The target is a NUDIX hydrolase from Actinomycetes, possibly a single domain of it: MWKNLGERTVYSNPWLRVNLADVELPDGRHLDHYLIRQRPVALATAVNARGEVLLLWRHRFITDSWGWEIAAGVVEDGESLEAAAAREMLEETGWRPAGALRHLLTVEPSNGLSDARHHVYWSEGAEYMGHPEDDFESSRREWVPLKDVPELVAAGQVRAANTAAALMLLHVMHH

The starting design is a 69-residue minibinder: GELTKDEAIEKMAEAAREVYEAKGYSPEKIEENLKDFREENKKQLPDDEAANETLKSIKKTAEEFLKEQ

Binder helix 2 lays D36, F37, E40 and Q44 across the target's aromatic W95, Y128 and W143. On helix 3, S57 and T61 hydrogen-bond to target R96, and S57 also to target E127, while Y20 on helix 1 reaches the target loop at M129. Residues belong to the binder unless marked as the target's. All structures and binding effects here are computed and would need experiments to confirm them.

Problem: On helix 2, E40 forms a salt bridge with target R141, the K43 backbone hydrogen-bonds to target R50, and Q44 bonds to target N48 and R50. Should E40->Q/K43->Q/Q44->S be considered a gain-of-binding variant?

Solution: No, it is predicted to lose binding, and no reliable complex emerges. Losing the charge at 40 and the reach at 44 may contribute. The starting design remains the parent sequence.

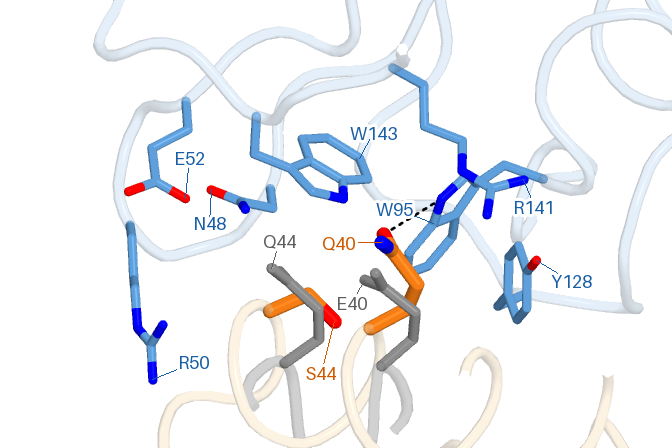
E40->Q/Q44->S, with old side chains in gray, new ones in orange, and target residues, including R50, W95 and R141, in blue. Dashes in these pictures mark polar contacts in a single prediction; the text goes by what most predictions agree on, which may be fewer bonds.

Problem: On helix 2, E32 has no stable target contact and N41 only grazes target Y128. True or false: with E32->A/N41->Y, the binder no longer binds as well as the parent sequence.

Solution: False; predicted binding improves, and both swaps are kept. Y41 rests against target Y128 and hydrogen-bonds to its backbone, plausibly anchoring helix 2 to that strand, though neither swap is tested alone. Elsewhere, I58 and T61 gain contacts with target E127, while Q44 loses its bond to target N48.

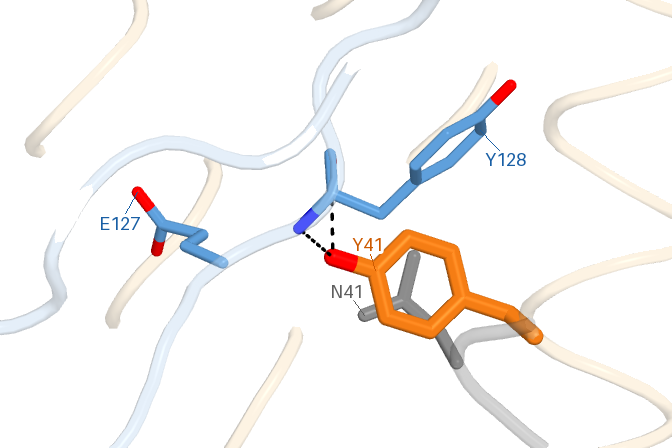
N41->Y beside target E127 and Y128.

Problem: E40 pairs with target R141, Q44 bonds to target R50, and F65 on helix 3 touches target M129. What happens to binding with E40->R/Q44->M/F65->G?

Solution: Predicted binding deteriorates sharply, leaving the binder's placement uncertain. Arginine may repel target R141, methionine lacks glutamine's hydrogen-bonding amide, and glycine may loosen the helix.

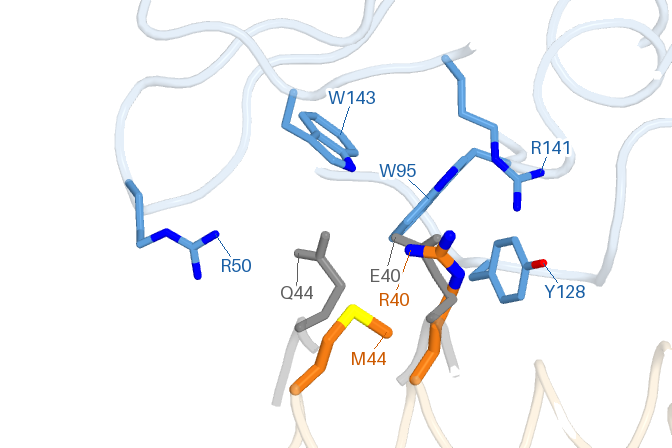
E40->R/Q44->M near target R50, W95 and R141.

Problem: Y20 hydrogen-bonds to the backbone of target M129, and Q44 sits against target R50 and W95. Does Y20->N/Q44->W gain binding?

Solution: No, the computed loss is large, with no dependable binding mode. Asparagine may fall short of the loop, and tryptophan may crowd a spot suited to a slender polar side chain.

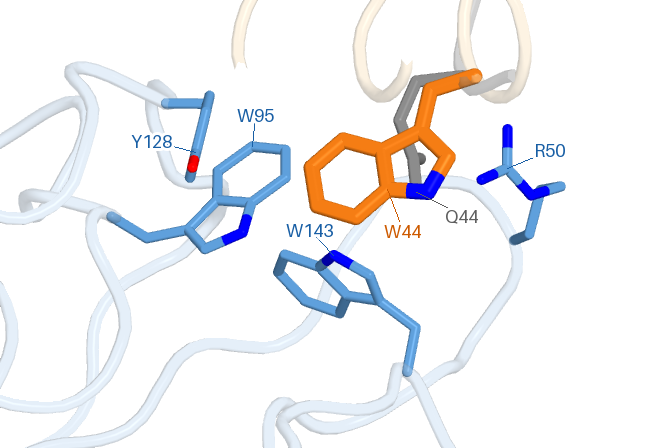
Q44->W, overlaid on the parent's pose, near target R50, W95 and W143.

Problem: E40 and Y41 lie against target Y128, and T61 hydrogen-bonds to target R96 and E127. True or false: E40->W/Y41->L/T61->Y weakens binding.

Solution: True, it is predicted to bind far less well and finds no convincing fit. Leucine cannot supply Y41's hydroxyl, and the rings at 40 and 61 may be too bulky.

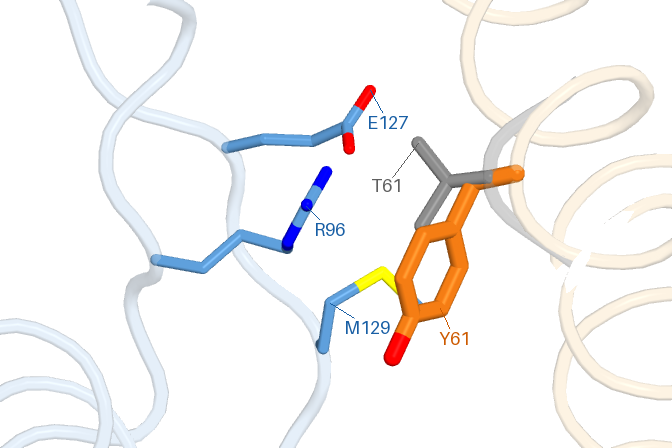
T61->Y, overlaid on the parent's pose, among target R96, E127 and M129.

Problem: Loop residue Y25 bonds to the backbone of target P132, F37 contacts target Y128 and M129, and I58 on helix 3 leans on target E127. How does binding respond to Y25->F/F37->W/I58->F?

Solution: Modelled binding falls steeply, and the new contacts are uncertain. Removing a hydroxyl while enlarging two interface side chains could unseat the helices.

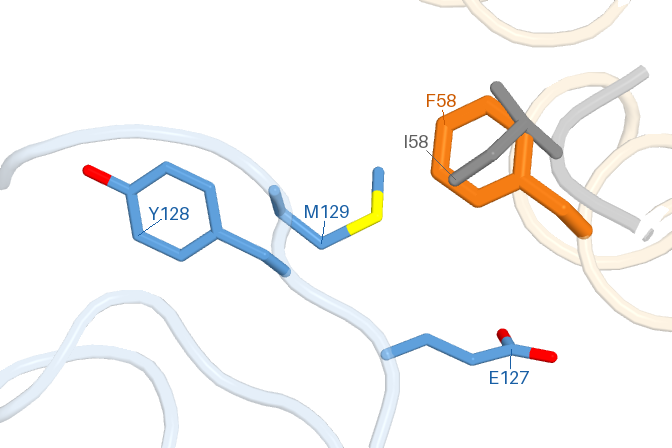
I58->F near target E127, Y128 and M129.

Problem: A16 on helix 1 has no lasting target contact, Y20 bonds to the backbone of target M129, and F37 touches target Y128 and M129. Is A16->L/Y20->F/F37->V a gain-of-binding variant?

Solution: Yes, it gains predicted binding and becomes the parent sequence. L16 now meets target M129, V37 stays against target Y128, and F20 merely brushes the loop. D36 also gains a hydrogen bond to target Y128. Leucine suits methionine's nonpolar side chain, and the smaller valine may make room for it.

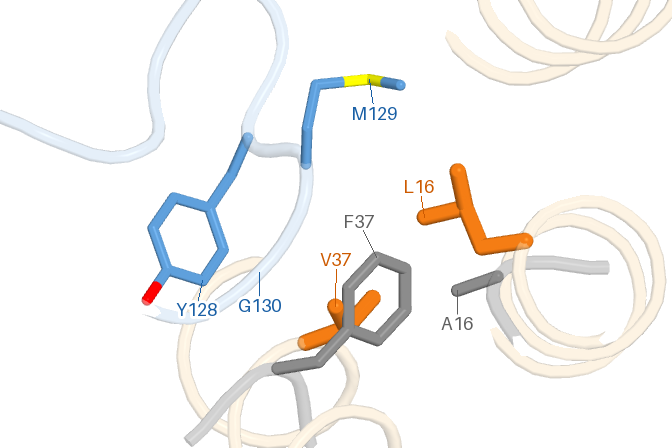
A16->L/F37->V beside target Y128, M129 and G130.

Problem: S57 hydrogen-bonds to target E127, and I58 rests against that same residue. True or false: S57->Y/I58->G binds less well than the parent sequence.

Solution: True, by a wide predicted margin. Both new residues only skim target E127. Tyrosine is probably too long to reproduce serine's bond, while glycine removes packing and may destabilize helix 3.

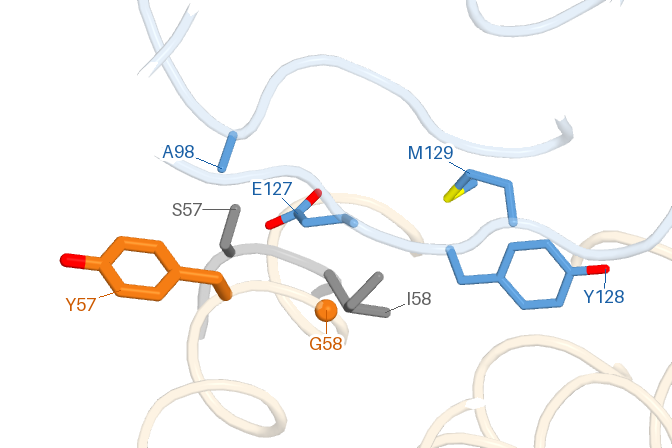
S57->Y/I58->G around target A98 and E127.

Problem: L16 nestles against target M129, which F20 only grazes. What happens to binding with L16->E/F20->Y?

Solution: Binding is expected to deteriorate greatly, and no clear docking position appears. Earlier parents tolerate Y20, so the likelier cause is a charge placed against nonpolar target M129.

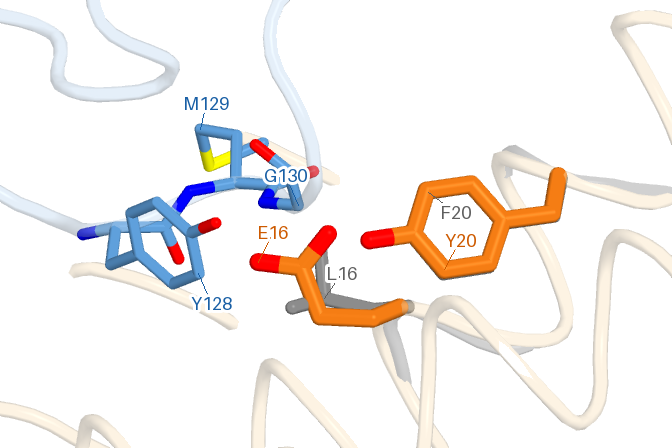
L16->E/F20->Y, overlaid on the parent's pose, near target M129 and G130.

Problem: E40 lies across target W95 and Y128, and S57 bonds to target E127. Should E40->I/S57->N count as a gain of binding?

Solution: No, predicted binding drops. I40 keeps both aromatic contacts and N57 still bonds to target E127, so their own contacts explain little. However, D36 and Q44 lose hydrogen bonds and I58 leaves target E127, suggesting a shifted fit that gains at N33 and T61 do not offset.

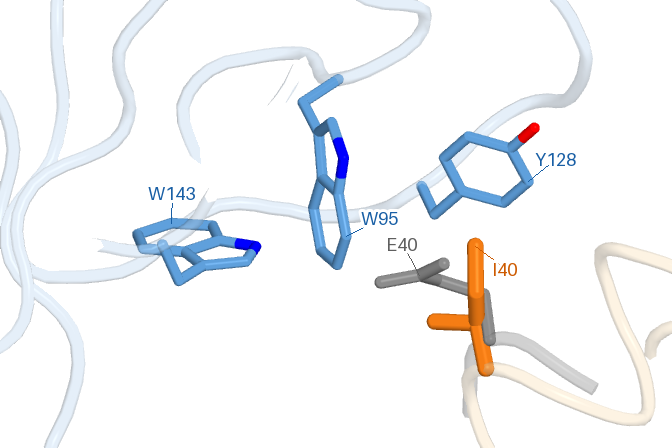
E40->I beside target W95, Y128 and W143.

Problem: E2, in a loop, and F65 have no consistent target contact in this parent, while D36 touches and hydrogen-bonds to target Y128. True or false: E2->L/D36->S/F65->L weakens binding.

Solution: False; it is computed to bind better, and all three swaps carry forward. S36 keeps the hydrogen bond and, along with N33, settles against target H131, while L65 lightly touches target M129. A small, neutral serine may let helix 2 approach the loop, although its effect is not isolated.

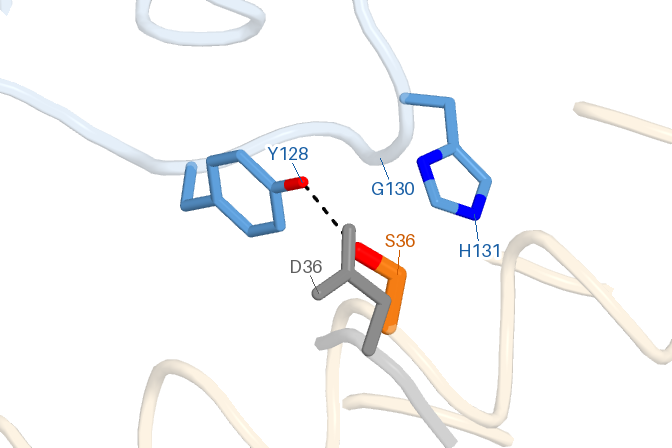
D36->S near target Y128, G130 and H131.

Problem: F20 brushes target M129, Y41 bonds to the backbone of target Y128, and T61 bridges target R96 and E127. What does F20->I/Y41->L/T61->W do to binding?

Solution: Predicted binding worsens severely, with no trustworthy arrangement. Leucine at 41 again accompanies a large ring at 61, so lost hydrogen bonds and crowding are both plausible but cannot be separated.

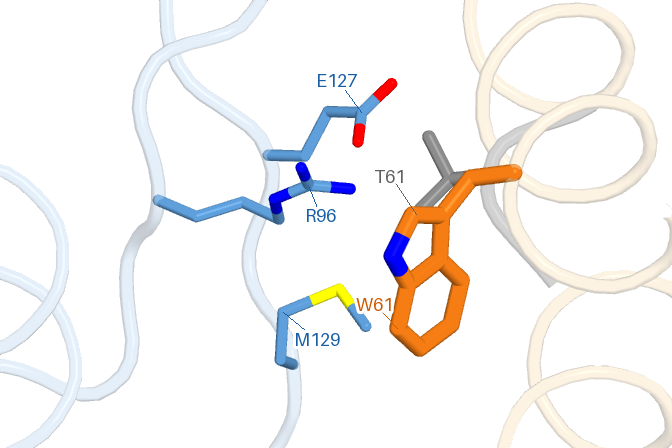
T61->W, overlaid on the parent's pose, among target R96, E127 and M129.

Problem: L16 contacts target M129, Q44 engages target R50 and W95, and I58 touches target E127. Does L16->D/Q44->M/I58->F gain binding?

Solution: No, it suffers a large predicted loss, and the interface is unresolved. Charge at 16, a missing amide at 44 and bulk at 58 each echo earlier setbacks, and any could contribute.

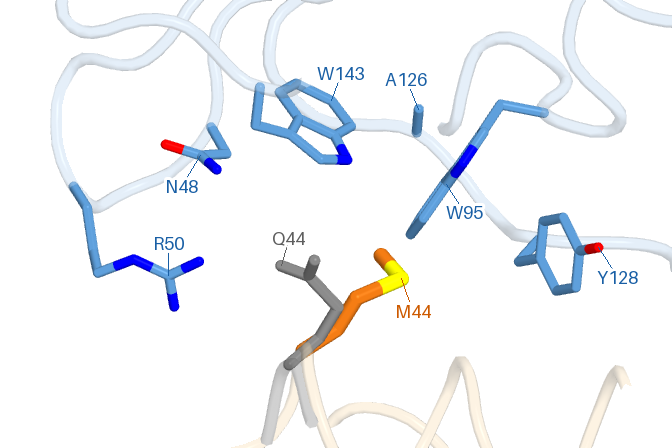
Q44->M, overlaid on the parent's pose, near target N48, R50 and W95.

Problem: E40 rests on target W95 and Y128, Q44 bonds to target R50, and T61 to target R96 and E127. True or false: E40->Q/Q44->S/T61->R binds less well than the parent sequence.

Solution: True, modelled binding is much weaker. Q40 adds a hydrogen bond to target W95 and R61 a salt bridge to target E127, but R61 also sits near positively charged target R96, and S44 loses target R50. Repulsion and lost bonds probably outweigh the gains.

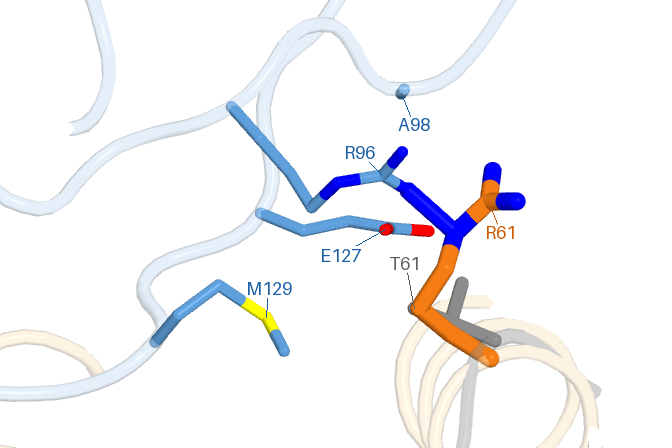
T61->R among target R96, E127 and M129.

Problem: S36 contacts target Y128 and H131, while I30 on helix 2 and L55 on helix 3 have no stable target contact. What happens to binding with I30->V/S36->D/L55->P?

Solution: Expected binding drops sharply, and the binder cannot be placed reliably. Earlier parents accommodate D36, so proline disrupting helix 3 is the leading suspect.

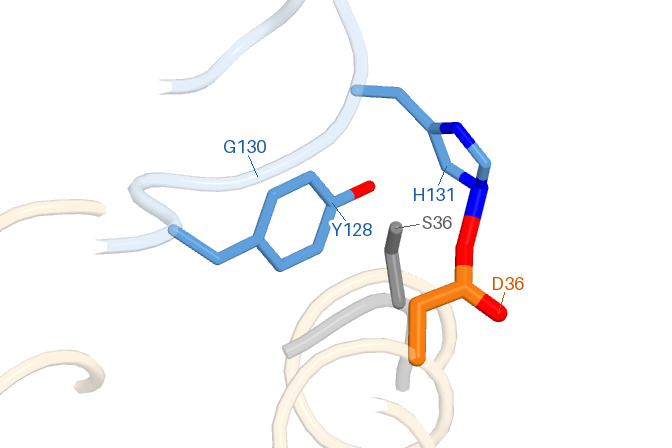
S36->D beside target Y128, G130 and H131.

The best design carries E2->L/A16->L/Y20->F/E32->A/D36->S/F37->V/N41->Y/F65->L and is predicted to bind far better than the start, with a confidently modelled interface: GLLTKDEAIEKMAEALREVFEAKGYSPEKIEANLKSVREEYKKQLPDDEAANETLKSIKKTAEELLKEQ

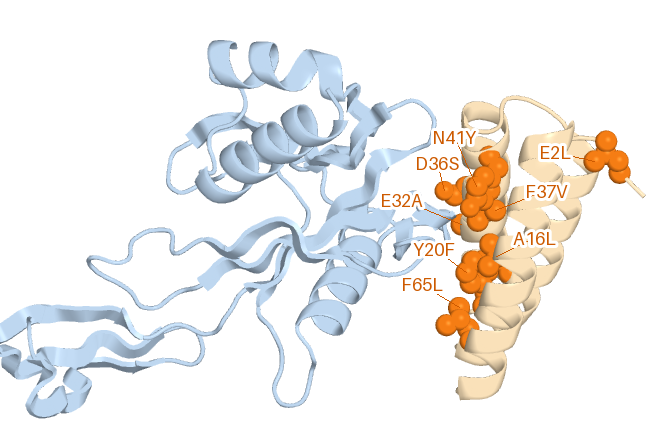
The final complex, with the target in pale blue, the binder in pale orange, and side chains that differ from the start as orange spheres.

The predictions favor nonpolar packing on target W95, Y128 and M129, edged with hydrogen bonds. That means a leucine at 16 against target M129, a compact valine at 37, and a tyrosine at 41 that both packs and bonds with target Y128. They also favor E40 across the target's aromatic rings, Q44 reaching target R50, and small polar N33 and S36 beside target H131. On helix 3, the short hydroxyl side chains of S57 and T61, supported by I58, suit the target's charged R96 and E127.

Because the swaps come in groups, these single-position preferences are inferences. The predictions argue against acidic residues at 16, losing the tyrosine at 41 or the glutamine at 44, large rings at 57, 58 or 61, positive charge beside target R96, and glycine or proline within helix 3.